# Substitutions in an antibody Fv against ComFB

The target is competence protein ComFB from Gammaproteobacteria: MDFTSIHNYYEHLVIDYLQTDVIPRVNNKSGVEDRSTDFFLDVACYALSKLPSRYMRHEIDMAFYMEQDERIQMVSVVKKTVDEAVEFITENFNKDERYE

The starting Fv, with VH and VL each numbered sequentially, is: VH: EVQLVESGGGLVQPGGSLRLSCAASGFTIKLLNMNWVRQAPGKGLEWVGEIKGELLGSTTHYAESVKGRFTISRDDSKNSLYLQMNSLKTEDTAVYYCARGIKGANPEFPTEYSREPWGQGTTVTVSS VL: DIVMTQTPLSLSVTPGQPASISCKSSQSLLNYLGLTNLNWVLQKPGQSPQRLIYEVSYRDSGVPDRFSGSGSGTDFTLKISRVEAEDVGVYYCMQSLKGRTFGQGTKLEIK

Predicted complex (target, then binder):
């Protein structure tokens, strides 16, 4: 059984939001150390655990059959959920906790 | 300020090898997608290949014209992108640019970055 | 591979007049998020290339609003409502769906 053709649309939105906005916004600040890949993976995992699922087999079919209002709502939920995850992981992803 | 600087260009004979470097400053390239683009003298732009950010598995993709001969890599400790060019041909003669490619997939997500930076280029001449 | 075809390859425009560049892709540029991966890039004389427009119609920061992109499916257009001397250069459409592919370029000149 090959599940590689089954995709969660929310996973794609989270990755896209991380890549296009979160990483550039969180990193590259003067006087602040960049967050690691593990930080953003933890953010993604935390956010996805709080998001619903929207499975599809073909990306084009999802884009074609999805109403604009539904897409806008999903983008809004992803943005809010990921931003909250960044705050949560920041509070729990510190050097002392990681070294213990 | 965000900056990309290419280096390592020069004159090389057909069949030879050359390694180009691209040093990034003002941002960290590890998590971002990076590209090589070239321009032959008097010709248009031609994409060479890309390396995806680490969150996307650092996978590489190449134009058919260079596949199997060119290799893109990244050194995180030096915040630098590399293009290893083997089995060079005269048609590989060009100015080589590196470019960041992280913006623009979904306009509904706001971006904090302005224009996507390109380097100034480094010249490779393949001639006998 | 996705082939990008531009017309015209050269354009000579009187300052203040409009300009239009057509771009056609060999296949749809629509991705899994419902976004069309079509970009416009400008290379001014003696300069490195810079992106002007992404996702068909969205201008990058600092790009004047006299530049507009439109199109869908496989047919796309870049318009400059009033050409200025600083707009001289070579314009490329570029797909970013599967790797990247540039059109042949359109050289814009002032007559």
């Amino acid at each position: 059984m090959d599940f590689t053709s089954i995709h969660n649309y929310y996973e794609h939105l989270v990755i896209d939001y991380l890549q296009t906005d979160v990483i550039p916004r969180v990193n590259n600040k003067s006087g602040v150390e960049d967050r690691s890949t593990d930080f953003f993976l933890d953010v993604a995992c935390y956010a996805l655990s709080k998001l619903p699922s929207r499975y599809m087999r073909h990306e084009i079919d999802m884009a074609f059959y999805m109403e604009q209002d539904e897409r806008i709502q999903m983008v809004s939920v992803v943005k809010k959920t990921v931003d909250e995850a960044v705050e949560f992981i920041t509070e729990n992803f510190n050097k002392d906790e990681r070294y213990e | 300020e965000v900056q990309l600087v290419e280096s390592g260009g020069g004159l090389v004979q057909p069949g030879g090898s050359l390694r180009l470097s691209c040093a990034a400053s003002g941002f960290t390239i590890k998590l971002l997608n990076m590209n090589w683009v070239r321009q032959a003298p008097g010709k248009g732009l031609e994409w060479v290949g890309e390396i995806k950010g680490e969150l996307l598995g650092s996978t590489t993709h190449y134009a058919e014209s260079v596949k199997g001969r060119f290799t893109i890599s990244r050194d995180d400790s030096k915040n630098s992108l590399y293009l290893q060019m083997n089995s060079l041909k005269t048609e590989d003669t060009a100015v080589y640019y590196c470019a960041r490619g992280i913006k623009g997939a979904n306009p509904e997500f706001p971006t904090e970055y302005s224009r996507e930076p390109w380097g100034q280029g480094t010249t490779v001449t393949v001639s006998s | 591979d996705i082939v990008m075809t531009q017309t015209p390859l050269s354009l000579s425009v009187t300052p203040g007049q409009p300009a239009s560049i057509s771009c056609k892709s060999s296949q749809s540029l629509l991705n899994y998020l419902g976004l069309t991966n079509l970009n416009w890039v400008l290379q001014k004389p003696g300069q490195s290339p810079q992106r002007l427009i992404y996702e068909v119609s969205y201008r990058d920061s600092g790009v004047p609003d006299r530049f507009s992109g439109s199109g869908s499916g496989t047919d796309f257009t870049l318009k400059i409502s009033r050409v200025e001397a600083e707009d001289v250069g070579v314009y490329y459409c570029m797909q970013s769906l599967k790797g990247r592919t540039f059109g042949q370029g359109t050289k814009l000149e002032i007559k």

All structures and outcomes here are computational predictions, and none comes from an assay.

Trial 1. VH T28I + VH Y113F, in CDR-H1 and CDR-H3, ranks worse than the starting design, which remains the incumbent. VH T28 hydrogen-bonds to target D34 and has a backbone hydrogen bond with target N28, while VH Y113 rests on target P24. Both substitutions remove a hydroxyl, which may matter, but the variant cannot be placed reliably and neither can be singled out.

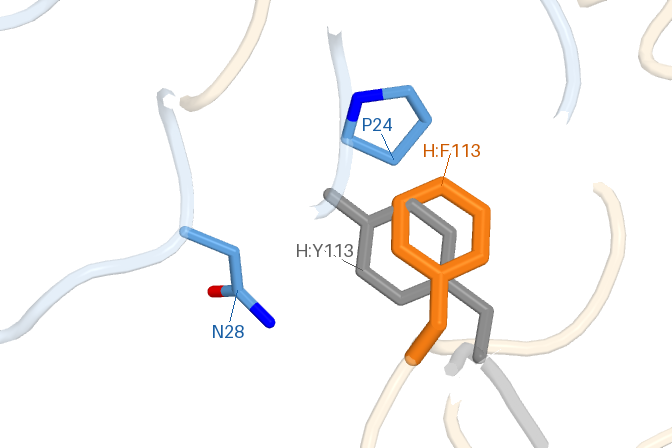
VH Y113F near target P24 and N28, with the old side chain gray, the new one orange and target residues blue. Only one of the repeated predictions is pictured each time, with dashes for its possible hydrogen bonds; the text follows the consensus of the predictions, so the two can differ.

Trial 2. With VL N31D, in CDR-L1, predicted affinity is higher, and the variant becomes the incumbent. The asparagine only grazes target A63, and the aspartate has no lasting contact. Elsewhere, VH E108 gains a backbone hydrogen bond with target K79. The added charge may act indirectly, since local contacts do not explain the gain.

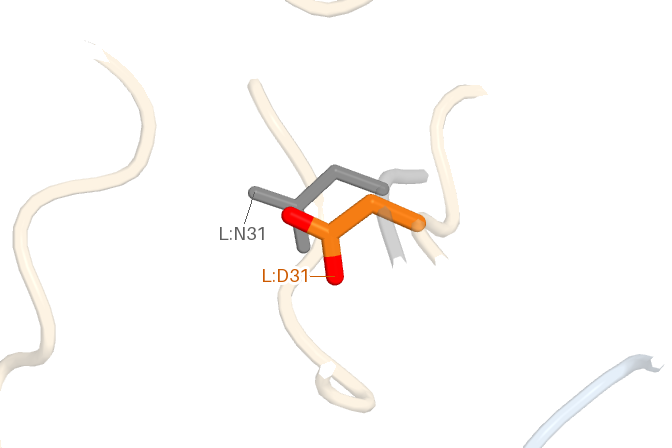
VL N31D, with no target residue near enough to be drawn.

Trial 3. VH L31Y + VH N106Y is predicted to be helpful, and both are carried forward. In CDR-H1, VH Y31 keeps the leucine's packing against target I23 and T37, loses F40 and adds hydrogen bonding to T37. In CDR-H3, where the asparagine scarcely reaches the target, VH Y106 lies against target L13, D16, Y17, V75 and K79 and hydrogen-bonds to the L13 backbone. Filling this space is a plausible benefit, though the pairing leaves the credit unassigned.

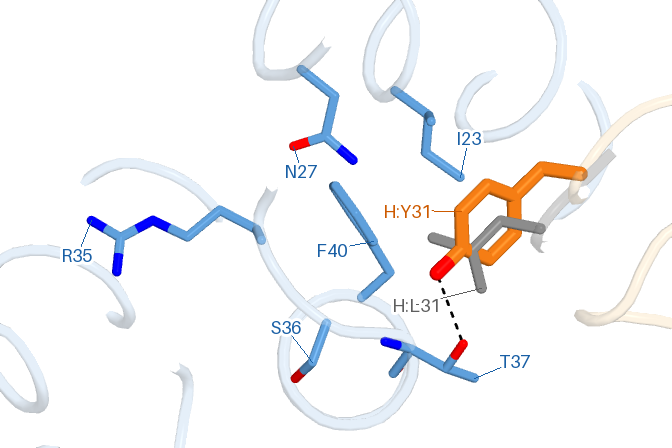
VH L31Y among target I23, S36, T37 and F40.

Trial 4. VH G53T, in CDR-H2, ranks far worse than the incumbent. The glycine just brushes target Q19, and the threonine variant has no dependable pose. Glycine permits tight turns and close approaches, so a branched side chain may distort or crowd the loop.

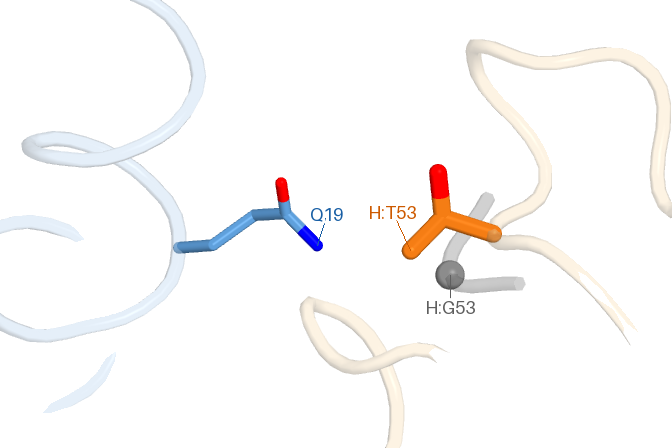
VH G53T near target Q19, with the variant laid onto the earlier design's pose.

Trial 5. VH T111W, in CDR-H3, lowers predicted affinity and is dropped. The threonine hydrogen-bonds to the backbone of target T20 and touches D21. Tryptophan spreads over target T20, D21 and P24 without that bond, while VH I102 and VH Y113 lose contact with T20. The extra surface seems a poor exchange for a small polar group.

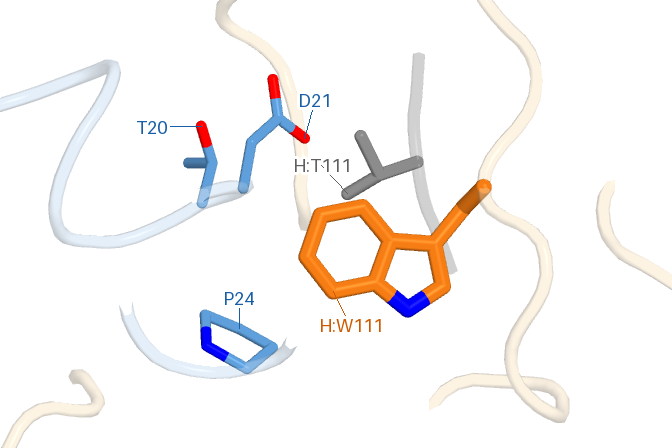
VH T111W beside target T20, D21 and P24.

Trial 6. VH E108T + VL L35F is predicted to be very harmful. In the incumbent both positions engage target R71, VH E108 through a salt bridge from CDR-H3 and VL L35 through packing from CDR-L1. Threonine cannot supply the charge and phenylalanine needs more room, but with no trustworthy pose either explanation is conjecture.

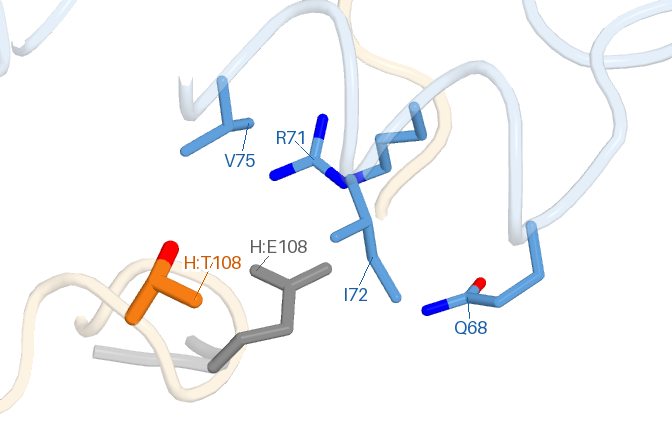
VH E108T laid onto the earlier design's pose, near target Q68, R71, I72 and V75.

Trial 7. For VH Y31P, predicted affinity is much lower. The tyrosine contacts target I23 and T37 and has a backbone hydrogen bond with Q19, whereas the variant finds no convincing placement. Proline lacks an amide hydrogen and restricts the backbone, so it may disrupt CDR-H1 as well as remove packing.

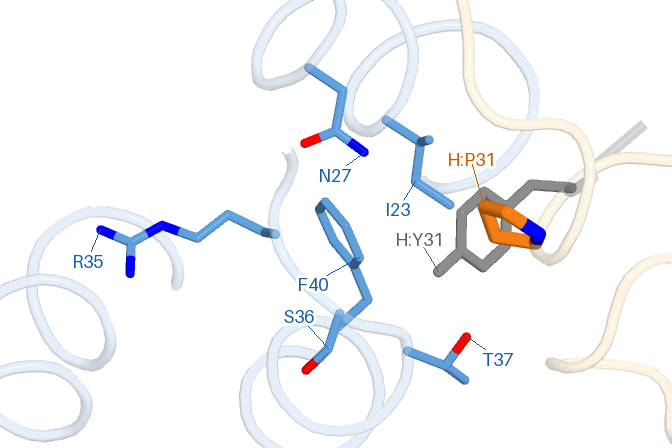
VH Y31P with target I23, S36, T37 and F40.

Trial 8. VH E108W + VL L30I ranks far worse, and the incumbent stays. Tryptophan cannot reproduce the glutamate's salt bridge to target R71, and isoleucine reshapes a CDR-L1 side chain that leans on target A63. The new pose is too uncertain to read. This second setback involving VH E108 suggests that the glutamate matters, although neither trial changes it alone.

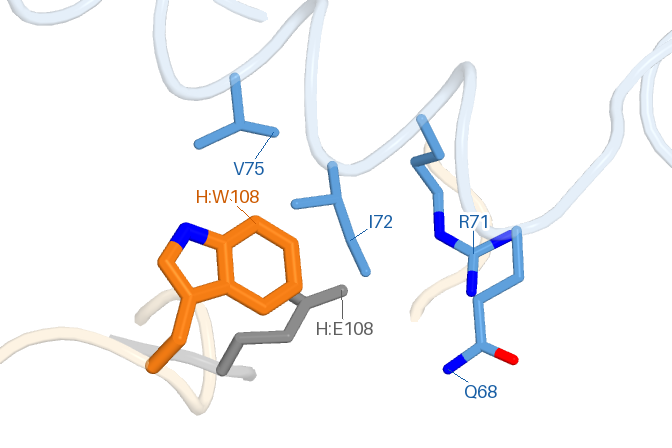
VH E108W with target Q68, R71, I72 and V75.

Trial 9. VH Y106V + VH P110Y, both in CDR-H3, ranks better and becomes the incumbent. Valine retains only target L13 and D16 from the tyrosine's broad footprint, and neither residue at VH 110 holds a steady contact. The pose shifts: VH E108 gains packing on target V75 and a backbone hydrogen bond with K79, while VH A105 loses its bond and packing to target D16. The benefit may come from resettling the loop, through a smaller side chain, the loss of proline, or both.

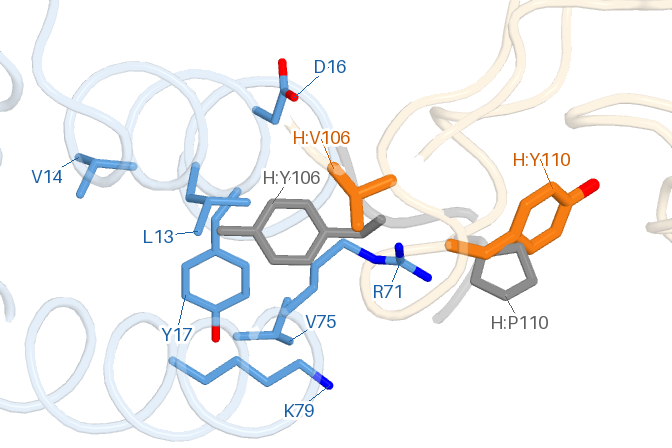
VH Y106V + VH P110Y, with target L13, D16, Y17, V75 and K79.

Trial 10. VH A105G, in CDR-H3, is predicted to be harmful and is not kept. Both residues merely skim target D16. Farther away, VH L55 loses target L18 and I23, while VH F109 and VH Y110 gain target T20. These mixed changes give no clear explanation, but the alanine may help by limiting the loop's flexibility.

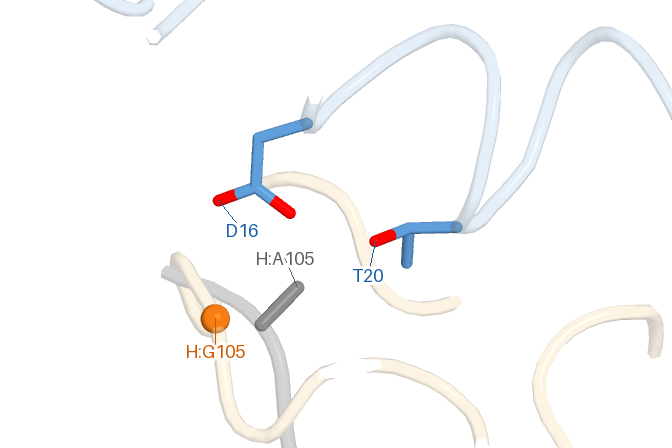
VH A105G beside target D16 and T20.

Trial 11. VH Y113R gives much lower predicted affinity. The tyrosine lies against target T20 and P24 and hydrogen-bonds to N28. In a shifted pose, arginine contacts target P24 and R25, and VH T111 loses its bond to the target T20 backbone. An aromatic ring probably suits the proline surface better than a flexible, positive side chain next to another arginine.

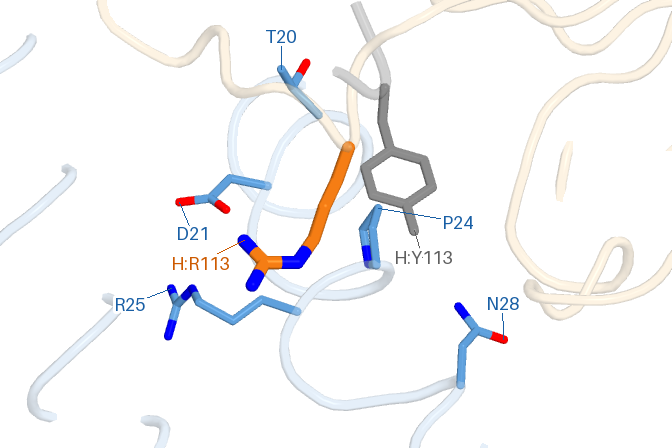
VH Y113R among target T20, D21, P24, R25 and N28.

Trial 12. VH Y113R + VL L35I ranks far worse than the incumbent. Here the arginine forms a salt bridge with target D21 but sits close to the like charge of target R25. VL I35 keeps little of the leucine's contact with target R71. The arginine alone suffices for a large predicted loss in trial 11, and the new salt bridge does not rescue this variant.

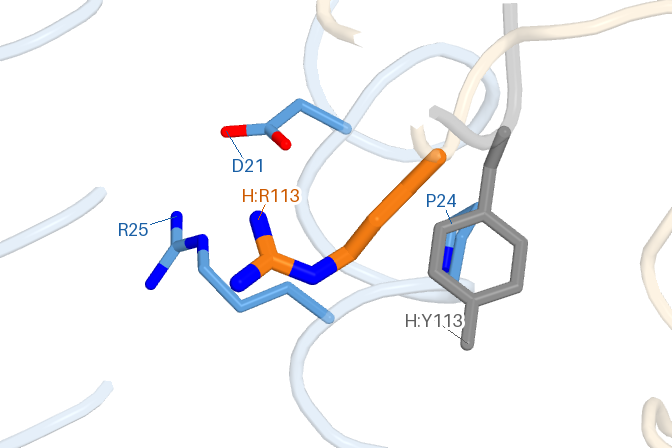
VH Y113R near target D21, P24 and R25, with the old binder laid onto the new pose.

Trial 13. VH T111S + VL Y32I raises predicted affinity, making a new incumbent. Serine hydrogen-bonds to target D21, whereas threonine bonds to the T20 backbone. In CDR-L1, isoleucine keeps packing against target H12 and M56 and adds H7, giving up the tyrosine's contacts with Y9 and D61 and its hydrogen bonds to H12 and M66. Either substitution could carry the gain, but the tyrosine's wider network appears dispensable in this combination.

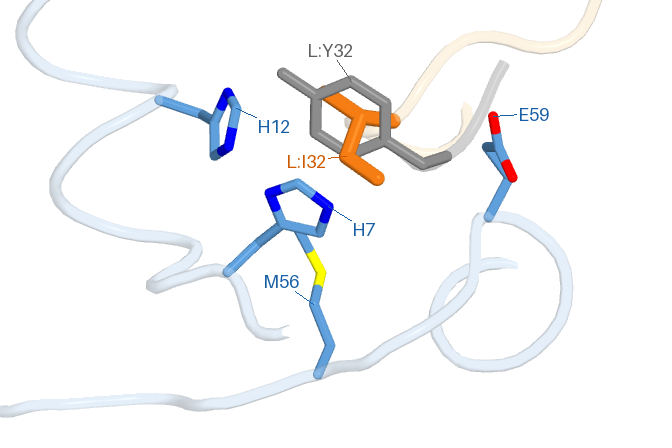
VL Y32I near target H7, H12, M56 and E59, with the old binder laid onto the new pose.

Trial 14. VH S111D + VL L33Y is predicted to be strongly harmful. Aspartate loses the serine's bond to target D21, plausibly because the two acids repel. In CDR-L1, tyrosine still touches target Y9 and H12 but lacks the leucine's packing on L13 and D16 and its backbone hydrogen bond with Y9. Both losses could contribute, and neither substitution is kept.

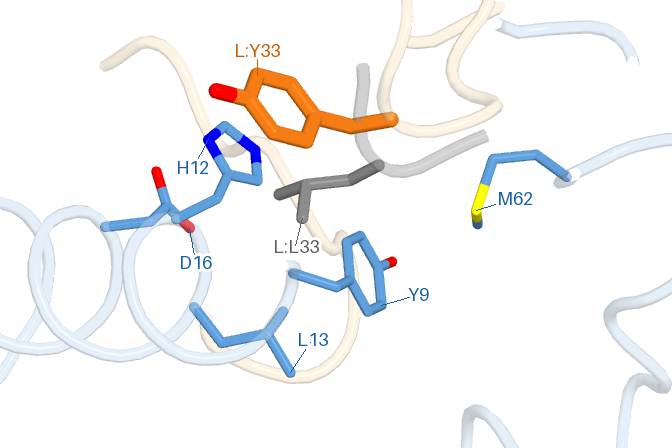
VL L33Y among target Y9, H12, L13 and D16.

Trial 15. VH Y31L ranks better, so the starting residue returns to the incumbent. Leucine gives up hydrogen bonds with target Q19 and T37, keeps packing on I23 and T37, and regains F40. This patch seems to reward nonpolar fit over hydrogen bonding. The result also hints that VH N106Y drives the gain in trial 3, although the surrounding design now differs.

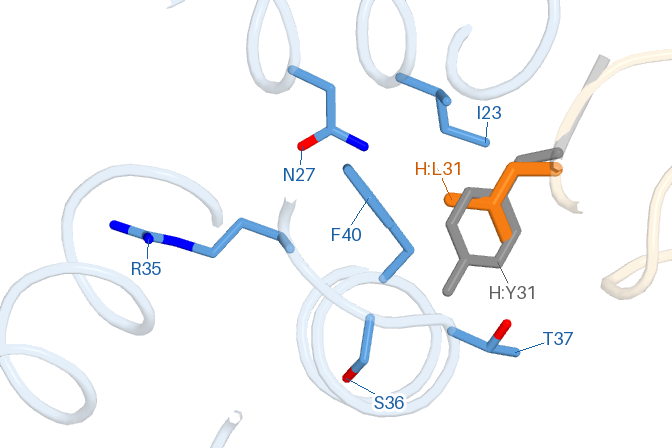
VH Y31L among target I23, S36, T37 and F40.

Trial 16. With VH G104R + VH V106H, in CDR-H3, predicted affinity is lower. Unlike the glycine, which hardly meets the target, arginine makes a salt bridge to target D16 and a backbone hydrogen bond with T20. Histidine keeps the valine's contacts with target D16 and V75, adds L13 and hydrogen-bonds to D16. However, VH F109 and VH Y110 lose target T20, and VH L56 loses target Q19. The new bonds may not repay the lost packing and the cost of burying polar groups.

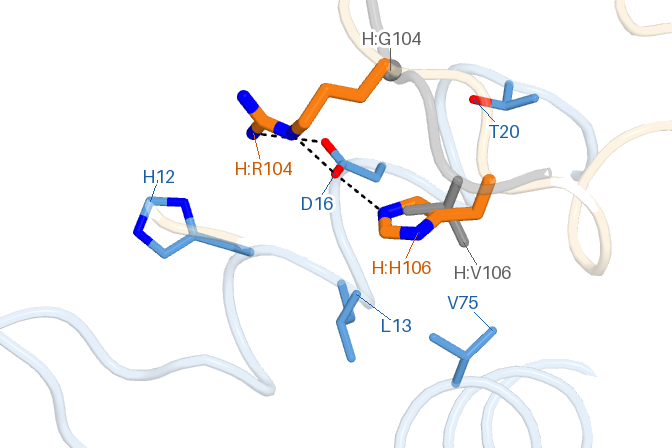
VH G104R + VH V106H, with target H12, L13, D16, T20 and V75.

Trial 17. VH V106W + VH S111W ranks far worse. VH W106 touches target L13 and V75 in place of D16 and V75, and VH W111 rests on target D21 without the serine's hydrogen bond. VH R100 also loses its bond to the target Q19 backbone. The added bulk probably unsettles CDR-H3, in keeping with trial 5, though each tryptophan's share is unknown.

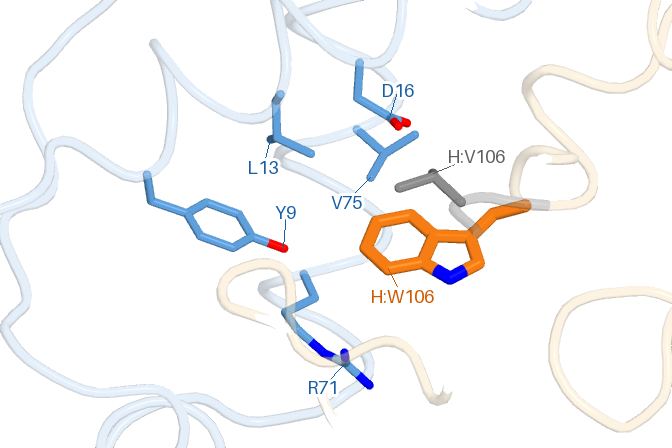
VH V106W among target Y9, L13, D16, R71 and V75.

Trial 18. VH S114M + VL D31N is predicted to be very harmful and is dropped. In CDR-H3, serine hydrogen-bonds to the target T20 backbone, while methionine has no hydroxyl and only grazes that residue. VH F109 and VH Y110 lose target T20 too. Either residue at VL 31 makes only glancing contact with target E59, but the reversal undoes the substitution favored in trial 2, so both changes may cost something.

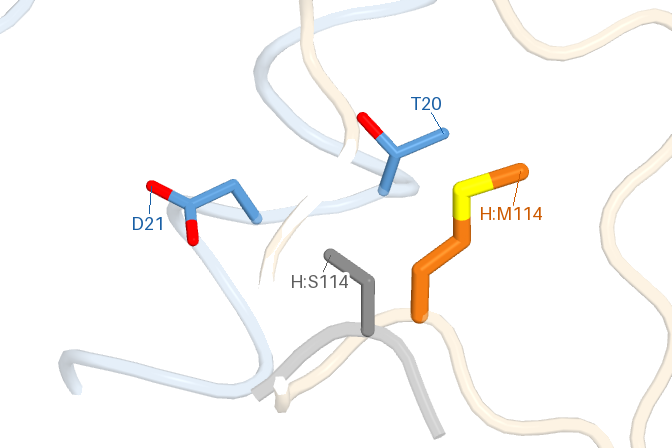
VH S114M beside target T20 and D21.

The best design overall is the incumbent from trial 15, which ranks far better than the start and has a confidently predicted interface. It carries VH N106V + VH P110Y + VH T111S + VL N31D + VL Y32I.

Its sequence is: VH: EVQLVESGGGLVQPGGSLRLSCAASGFTIKLLNMNWVRQAPGKGLEWVGEIKGELLGSTTHYAESVKGRFTISRDDSKNSLYLQMNSLKTEDTAVYYCARGIKGAVPEFYSEYSREPWGQGTTVTVSS VL: DIVMTQTPLSLSVTPGQPASISCKSSQSLLDILGLTNLNWVLQKPGQSPQRLIYEVSYRDSGVPDRFSGSGSGTDFTLKISRVEAEDVGVYYCMQSLKGRTFGQGTKLEIK

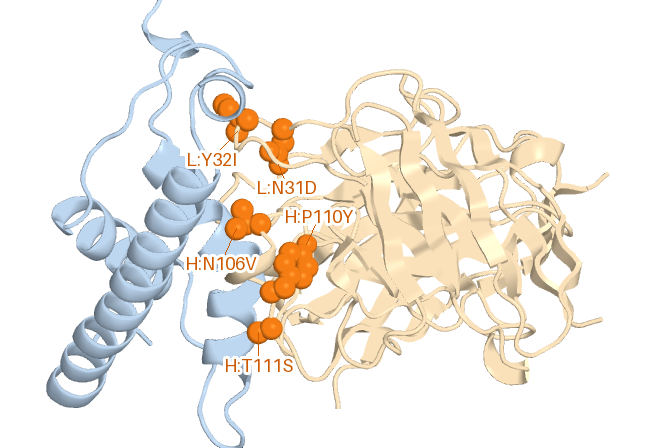
The final complex, with the target pale blue, the binder pale orange and side chains that differ from the start as orange spheres.

Against ComFB, the predictions favor nonpolar packing along the target's helices. VH F109, never varied here, spans target L13, D16, Y17, T20, V75 and V78. Leucine at VH 31 fits target I23, T37 and F40 and outranks tyrosine, with VH L55 covering target T37, F40 and L41 alongside it. VL I32 and VL L33 supply aliphatic side chains to the patch around target H7, Y9, H12 and M56, and tyrosine is favored at VH 113, over target P24.

Around target Q19, T20 and D21, the predictions favor well-placed hydrogen bonds, from VH R100 and from small hydroxyl side chains at VH 111 and VH 114. They also favor aspartate at VL 31 and, on the evidence of paired substitutions only, glutamate at VH 108 and valine at VH 106 together with tyrosine at VH 110.

The clearest things to avoid, each predicted to be harmful alone, are proline at VH 31, threonine at VH 53, glycine at VH 105, tryptophan at VH 111 and arginine at VH 113. An acid facing target D21 is also suspect. Added bulk or a new salt bridge is no guarantee of higher predicted affinity, particularly when neighboring CDR-H3 residues lose their hold on target T20.